The starting design is a helical minibinder of 90 residues, with no settled position on its target, an Lrp/AsnC family transcriptional regulator from Actinomycetota. All structures and outcomes here are computed rather than measured, and real binding may differ.

Target sequence: MDDIDREILRELQKDGRLTNQELAQRVGLTASPCMRRVRQLEQDGVIQGYRAVVDPDAVGRGFEVLVSIERDTREVAAFEEALQTLPDVVEAYRLMGSPACLLRVAVADLAAYEKLWTEKLTTLPGVTAVNSQIIMKPIKEPVGLPVER

Starting binder sequence: MTIEEALKKLMEIAKKMMQKIREDPNGNMHLYSLLGQEIEIAEYAKNSVRLLMYLLNFAEFEKKEFPEFKEALSKIYDVIKKEYERQKAQ

This is the structural model for those sequences.
Amino acid sequence: MDDIDREILRELQKDGRLTNQELAQRVGLTASPCMRRVRQLEQDGVIQGYRAVVDPDAVGRGFEVLVSIERDTREVAAFEEALQTLPDVVEAYRLMGSPACLLRVAVADLAAYEKLWTEKLTTLPGVTAVNSQIIMKPIKEPVGLPVER
Amino acid sequence: MTIEEALKKLMEIAKKMMQKIREDPNGNMHLYSLLGQEIEIAEYAKNSVRLLMYLLNFAEFEKKEFPEFKEALSKIYDVIKKEYERQKAQ
Repeated sequence: MDDIDREILRELQKDGRLTNQELAQRVGLTASPCMRRVRQLEQDGVIQGYRAVVDPDAVGRGFEVLVSIERDTREVAAFEEALQTLPDVVEAYRLMGSPACLLRVAVADLAAYEKLWTEKLTTLPGVTAVNSQIIMKPIKEPVGLPVER
Repeated sequence: MTIEEALKKLMEIAKKMMQKIREDPNGNMHLYSLLGQEIEIAEYAKNSVRLLMYLLNFAEFEKKEFPEFKEALSKIYDVIKKEYERQKAQ
């Protein structure tokens, strides 16, 4: 992966809807060689895909909660499998130490969150504790990966 | 009632709701924790469209769960809603 490929990644992480011509111009290529590089990056799995970034408030999911979970270490596989089925859980990470797992949840309001908590989160395999922290403000939106070097 | 007075009254009622949960042998301690977070939100909400919106998301649940506070909460949340709409329009 050379410096031109790195510039392509940088530009596409800022705006994934750039036209072929706009991207090529920004990286100092004509359209054809630029598109070949993009296609190669996609085929190699360096570009894993393109996704719209959606405003949670606009889709009625403005009540966001960080959820810390403690669970039995013997139940990890079952826990993580069950977790995949919960559409309200929009991010999840297995962590070293405590808490064992961190989730980001997006729902409409407190009533929706209490129902999710009661019916789904506390009933996940092996769960021993669930701590909820309402997200007051997202400080930094996801900004693509640095691609230098 | 001003937005400052409404937020202060909300914090006072939230403390009363928390006390009721703590006194109940079957009290929902998860709700207790969320009401404590509501108090923290209310402390900063005066000048924040997002935090005013978050407070409004507690309203219907609290009125249903604590009907003894429904009238007071309705007055408070009407003020909060008007302020949210005013700031949102800016």

Each round makes substitutions in the best binder so far, called the baseline. They are carried forward only if the variant improves on it.

## Round 1

The binder receives phenylalanine in place of Leu34 (helix 2) and lysine in place of Phe58 (helix 3); neither original residue has assignable contacts. In terms of binding the target, the pair is predicted to make the binder inferior to the baseline. The variant cannot be placed reliably either, so contacts offer no explanation.

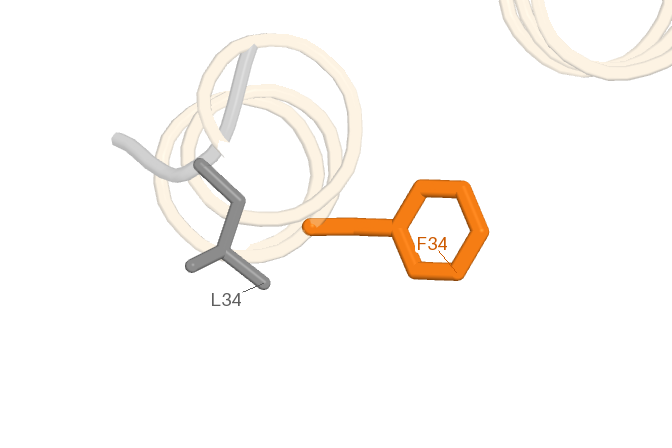
Phenylalanine in place of Leu34, with the old binder overlaid on the new pose, the old side chain gray and the new one orange; target residues, blue in close-ups, are too distant to appear. Throughout, dashed lines are the polar contacts of just the one model drawn; some don't hold up in repeat predictions, and the text doesn't count them.

## Round 2

This variant has valine in place of Ile13 (helix 1), with lysine in place of Met53 and proline in place of Asn57 (helix 3), all without defined partners. Compared with the baseline, it shows a loss of predicted affinity. Its position remains unresolved; proline can disrupt a helix, but its effect is not isolated here.

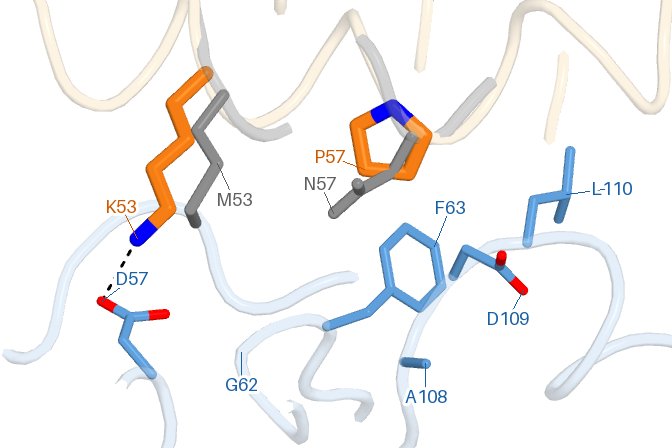
Proline in place of Asn57 and lysine in place of Met53, with target Asp57, Gly62, Asp109 and Leu110.

## Round 3

Tyrosine goes in place of Asn28 (a loop) and isoleucine in place of Gln37 (helix 2), replacing amides whose contacts are unknown. With these substitutions, predicted binding goes down. No dependable interface emerges to show why, and the starting design remains the baseline.

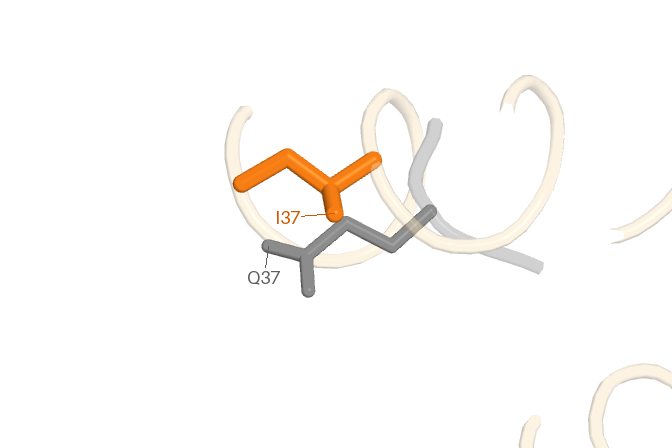
Isoleucine in place of Gln37, with the old binder overlaid on the new pose and no target residue within range.

## Round 4

Helix 3 takes methionine in place of Tyr54 and tyrosine in place of Phe61, neither with established contacts. The short version: better predicted binding.

The binder now adopts a defined pose, with Met54 against target Met136 and Tyr61 against target Leu110, Ala111 and Glu114. A ring tipped with a hydroxyl plausibly suits that partly nonpolar, partly charged patch, although neither substitution can be credited alone. Both enter the baseline.

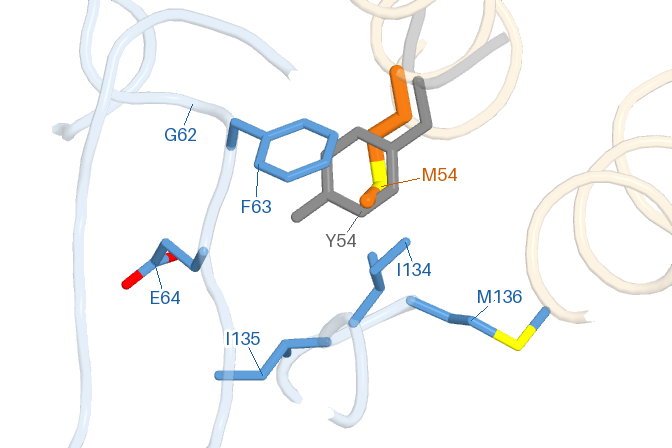
Methionine in place of Tyr54, with target Phe63, Ile134, Ile135 and Met136.

## Round 5

The substitutions are tyrosine in place of Glu40 (helix 2), leucine in place of Phe58 and phenylalanine in place of Tyr61. Glu40 grazes target Met136, Phe58 rests against target Phe63, Leu110 and Ile134, and Tyr61 covers target Leu110, Ala111 and Glu114. For binding, the set is expected to leave the variant far inferior to the baseline. The defined pose disappears, perhaps because leucine fills less of the hydrophobic patch or because the hydroxyl at binder position 61 is gone.

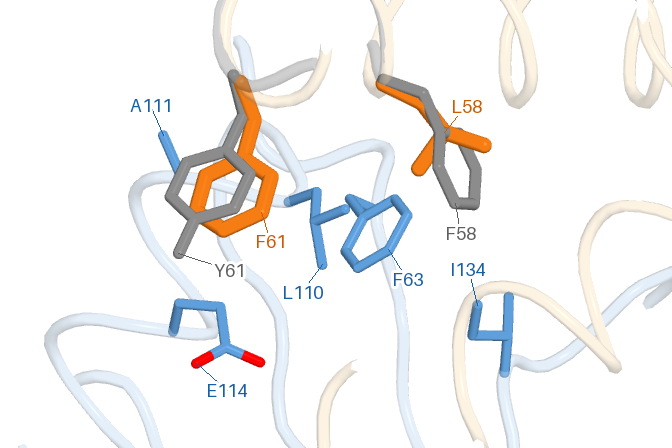
Phenylalanine in place of Tyr61 and leucine in place of Phe58, with target Phe63, Leu110, Glu114 and Ile134.

## Round 6

The binder takes asparagine in place of His30 (helix 2), histidine in place of Asn57 and proline in place of Phe58. His30 lies against target Tyr113 and Trp117 and hydrogen-bonds to target Glu114, Trp117 and Ser132. Asn57 contacts target Asp109 and hydrogen-bonds to the target backbone at Ala108 and, through its own backbone, Leu110. Phe58 occupies the hydrophobic patch.

Relative to the baseline, the variant shows a large loss of predicted affinity. It has no reliable placement, which could reflect a disturbed His30 network, a missing aromatic ring or a helix distorted by proline.

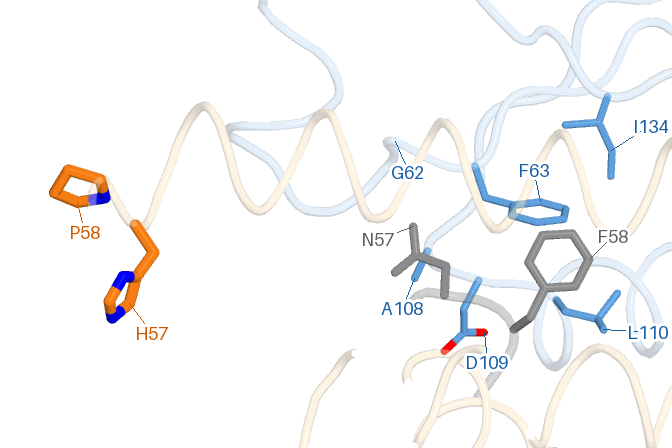
Histidine in place of Asn57 and proline in place of Phe58, overlaid on the baseline pose with target Phe63, Asp109, Leu110 and Ile134.

## Round 7

This round puts serine in place of Leu34, phenylalanine in place of Glu40 and tyrosine in place of Met54. Leu34 nestles against target Leu110, Tyr113 and Ile134, while Met54 and, marginally, Glu40 meet target Met136. When all three are replaced, predicted binding falls sharply. The pose becomes uncertain. Small, polar serine seems a poor match for leucine's nonpolar surroundings, though its share of the loss is unknown.

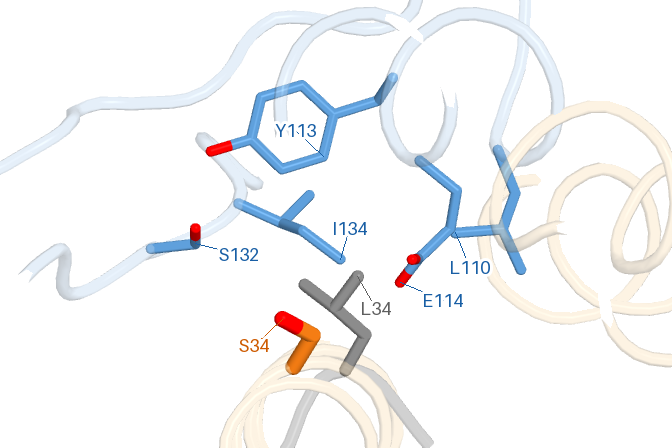
Serine in place of Leu34, overlaid on the baseline pose with target Leu110, Tyr113 and Ile134.

## Round 8

The variant carries aspartate in place of Glu40, glutamate in place of Asn57 and isoleucine in place of Phe58. The original residues respectively brush target Met136, engage target Ala108 to Leu110, and cover the hydrophobic patch. In short: much worse predicted binding. No clear docking survives. Glutamate may be repelled by target Asp109, and branched isoleucine may not reproduce the broad contact of a ring.

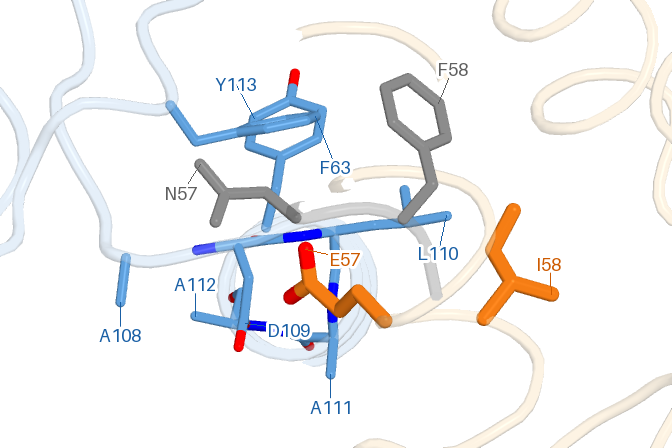
Glutamate in place of Asn57 and isoleucine in place of Phe58, overlaid on the baseline pose with target Phe63, Asp109 and Leu110.

## Round 9

Here the binder has phenylalanine in place of Leu34, arginine in place of Leu51 (helix 3) and valine in place of Phe58. Leu34 and Phe58 share target Leu110 and Ile134, and Leu51 leans on target Met136. As a binder, this variant is predicted to be far inferior to the baseline. Its position is undetermined, possibly because a charge enters a nonpolar contact while two other hydrophobic side chains change size.

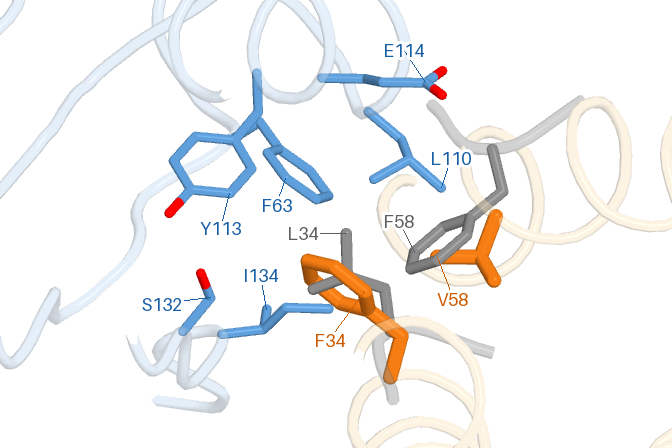
Phenylalanine in place of Leu34 and valine in place of Phe58, with target Phe63, Leu110, Tyr113 and Ile134.

## Round 10

Tyrosine in place of Leu34 accompanies isoleucine in place of Asn57. Leu34 touches target Leu110, Tyr113 and Ile134, and Asn57 adjoins target Ala108 to Leu110. Against the baseline, computed affinity shows a large loss. The binder no longer settles on the site. Tyrosine may be too bulky, and the isoleucine side chain offers no hydrogen bond to a polar stretch of the target.

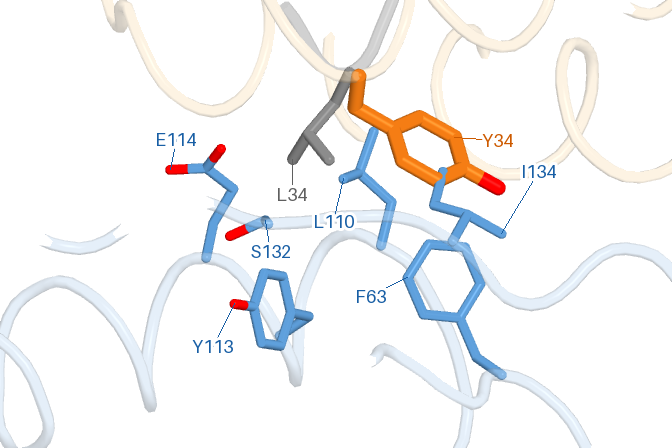
Tyrosine in place of Leu34, overlaid on the baseline pose with target Leu110, Tyr113 and Ile134.

## Round 11

The substitutions are serine in place of Gly36 (helix 2), tyrosine in place of Met54 and phenylalanine in place of Asn57. Gly36 has no consistent partner, Met54 meets target Met136, and Asn57 bonds to the target backbone. With this set, modelled binding drops steeply. No trustworthy pose remains. A large ring might crowd target Asp109, but the three effects cannot be separated.

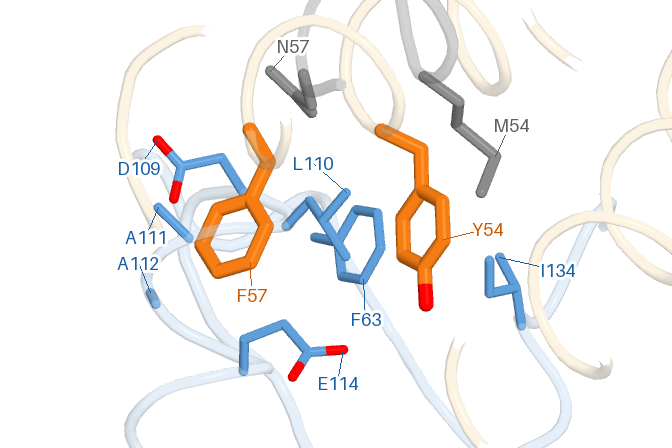
Phenylalanine in place of Asn57 and tyrosine in place of Met54, overlaid on the baseline pose with target Phe63, Asp109, Leu110 and Ile134.

## Round 12

The binder receives asparagine in place of Leu34, glutamate in place of Asn57 and asparagine in place of Tyr61. All three original residues contact target Leu110, among others. In brief: predicted binding is far weaker. The interface is no longer defined, plausibly because target Leu110 loses nonpolar cover while a negative charge arrives beside target Asp109.

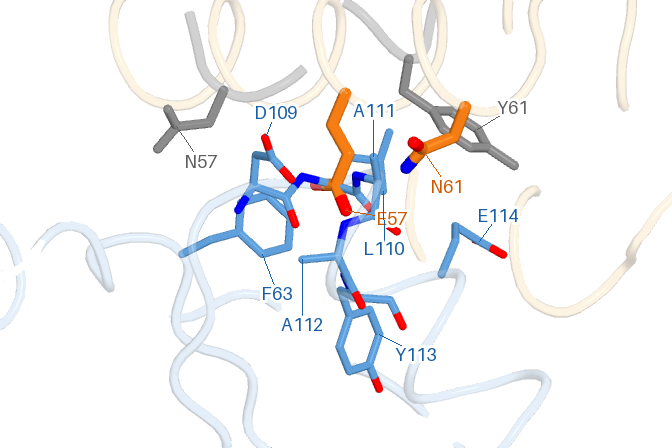
Glutamate in place of Asn57 and asparagine in place of Tyr61, overlaid on the baseline pose with target Asp109, Leu110, Ala111 and Glu114.

## Round 13

This variant has glutamate in place of Lys9 (helix 1), tyrosine in place of Met54 and isoleucine in place of Ala59 (helix 3). Only Met54 has a steady partner, target Met136. In terms of binding, the set is expected to make the binder superior to the baseline.

Tyr54 lies against target Phe63 and Ile134 and hydrogen-bonds to the target backbone at Gly62 and Ile135; Glu9 and Ile59 make no lasting target contact. Elsewhere, binder Leu34 loses target Tyr113, and binder Arg50 loses its salt bridge to target Asp57 and its hydrogen bond to the backbone of target Met136.

Tyrosine's combination of packing and hydrogen bonding may outweigh those losses. Yet Tyr54 also occurs in the starting design and in rounds 7 and 11, so any benefit appears to depend on the surrounding sequence. All three substitutions are carried forward.

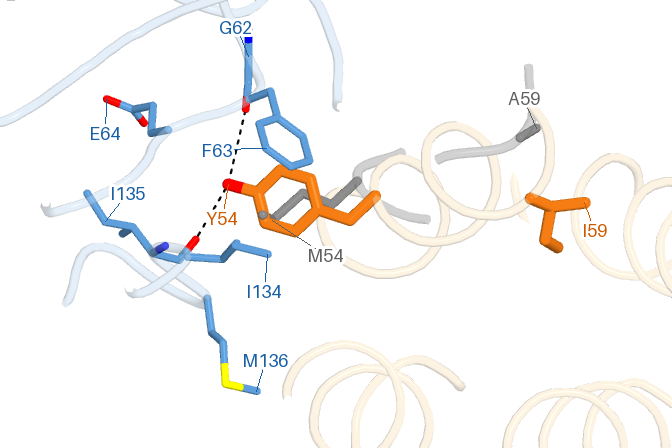
Tyrosine in place of Met54 and isoleucine in place of Ala59, with target Gly62, Phe63, Ile134, Ile135 and Met136.

## Round 14

The binder takes leucine in place of Ile3 (helix 1), lysine in place of Met53 and serine in place of Asn57. Ile3 has no regular target contact, Met53 touches target Gly62, and Asn57 now only rests against target Asp109. Compared with the baseline, the variant shows a gain in predicted affinity.

Lys53 forms a salt bridge with target Asp57. Ser57 stays against target Asp109 and hydrogen-bonds to the backbone of target Leu110. Binder Phe58 regains target Phe63, while Leu3 makes no steady contact. Charge pairing and a compact polar side chain may both help, though neither is isolated; Lys53 also appears in the poorer variant of round 2, which carries proline at position 57. All three substitutions join the baseline.

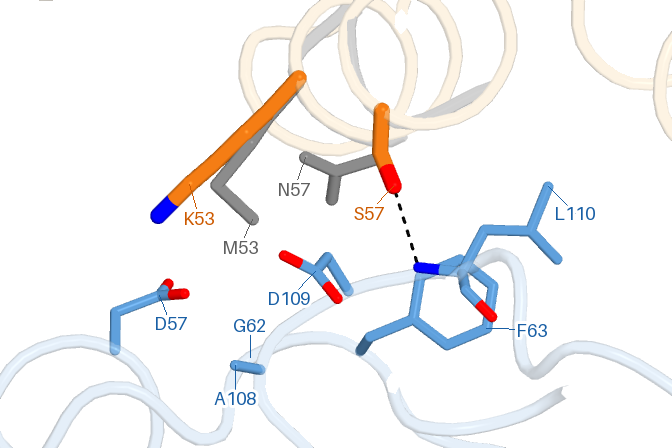
Serine in place of Asn57 and lysine in place of Met53, with target Asp57, Gly62, Asp109 and Leu110.

## Round 15

Valine goes in place of Ile13 and leucine in place of Glu65 (helix 3), neither of which steadily touches the target. With these substitutions, expected binding stays about where it is. The new residues also lack partners on the target, which probably explains the result, and the baseline stands.

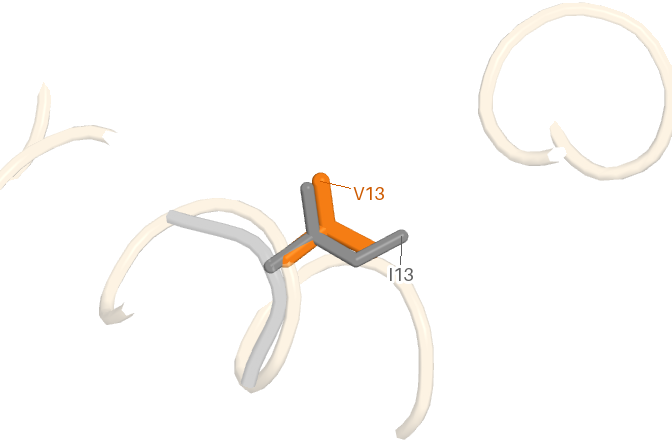
Valine in place of Ile13, with no target residue near enough to appear.

## Round 16

The variant carries glutamine in place of Met11 and valine in place of Ile13 (helix 1), plus alanine in place of Lys46 (a loop). None of the originals consistently contacts the target. The short version: essentially no predicted change. The replacements likewise appear to lie outside the interface and are not retained.

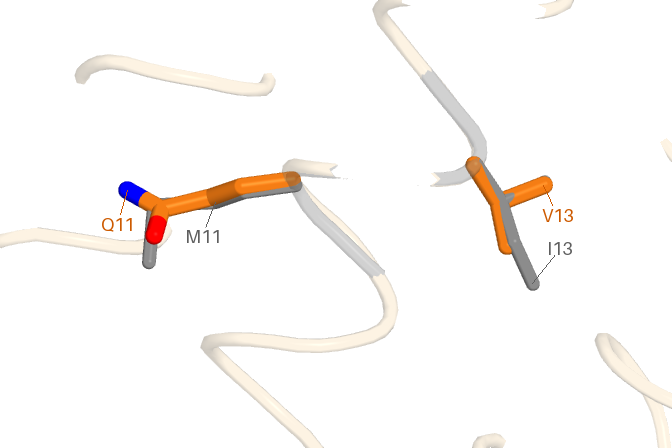
Glutamine in place of Met11 and valine in place of Ile13, with no target residue within range.

## Round 17

Helix 2 takes alanine in place of Tyr32 and asparagine in place of Ser33, and helix 3 isoleucine in place of Lys63. All three originals lack persistent target contacts. For binding, the set is predicted to leave the variant on par with the baseline. Asn33 just skims target Ser132, apparently too lightly to matter, and the baseline is unchanged.

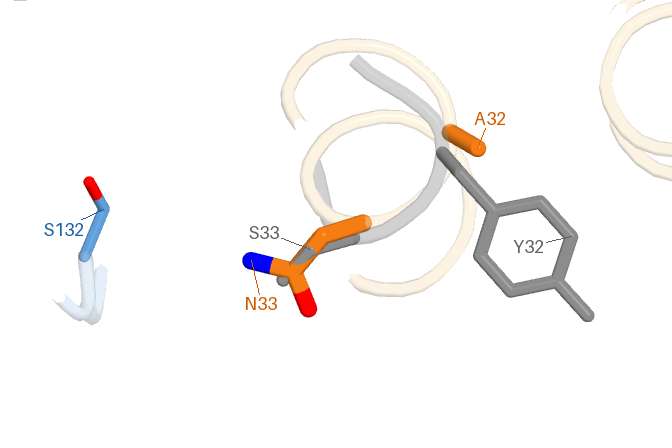
Asparagine in place of Ser33 and alanine in place of Tyr32, with target Ser132.

## Round 18

The substitutions are alanine in place of Lys16 (helix 1), phenylalanine in place of Leu31 (helix 2) and isoleucine in place of Lys63, all at positions without stable target contact. Relative to the baseline, predicted affinity shows essentially no change. Phe31 reaches target Leu110, but may add little because binder Phe58 and Tyr61 already cover that residue. The substitutions are not kept.

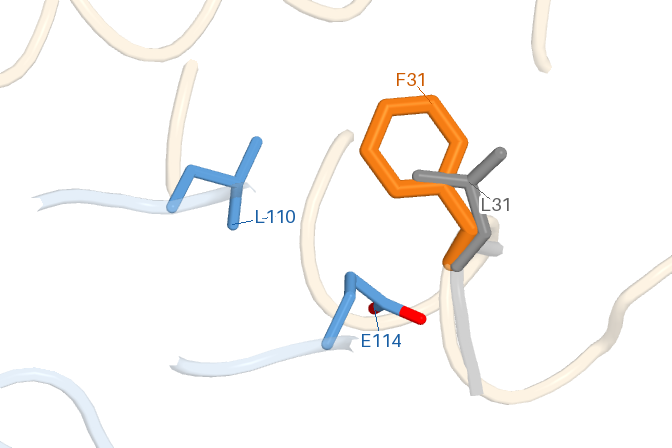
Phenylalanine in place of Leu31, with target Leu110 and Glu114.

## The resulting design

The best design is that of round 14, which has a confidently modelled interface and is predicted to bind far better than the start. It differs from the start by Leu3, Glu9, Lys53, Ser57, Ile59 and Tyr61, position 54 having returned to tyrosine.

Final binder sequence: MTLEEALKELMEIAKKMMQKIREDPNGNMHLYSLLGQEIEIAEYAKNSVRLLKYLLSFIEYEKKEFPEFKEALSKIYDVIKKEYERQKAQ

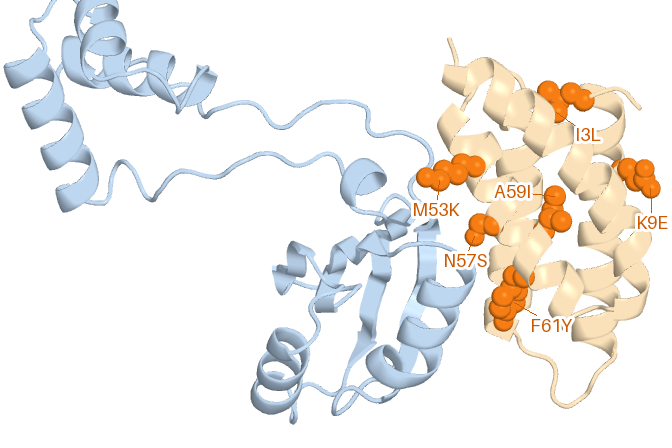
The final complex, with the target pale blue, the binder pale orange and side chains that differ from the start as orange spheres.

## What the target favors

The predictions favor a hydrophobic face built from binder helices 2 and 3. Aliphatic Leu34 and Ile41 meet target Ile134, while Tyr44 and Leu51 meet target Met136. Aromatic Tyr54 and Phe58 share target Phe63 and Ile134, with Phe58 extending to target Leu110, and Tyr61 covers target Leu110, Ala111 and Glu114.

Around this face, they favor matched polar groups. Binder His30 sits against target Tyr113 and Trp117 and hydrogen-bonds to target Glu114, Trp117 and Ser132. The target backbone takes hydrogen bonds from binder Gln37 (at Ser132 and Ile134), Tyr54 (at Ile135), Arg50 (at Ile135 and Met136) and the small Ser57 (at Leu110). Positive charges at binder Arg50 and Lys53 pair with target Glu64 and Asp57, respectively.

The predictions disfavor variants with polar or aromatic residues at binder position 34, a charge at 51, acidic, bulky or proline residues at 57, or replacements for His30, Glu40, Phe58 or Tyr61. These substitutions all come in combinations, so each caution is an inference. Substitutions away from the interface, or ones that add only a peripheral contact, generally leave predicted binding about the same.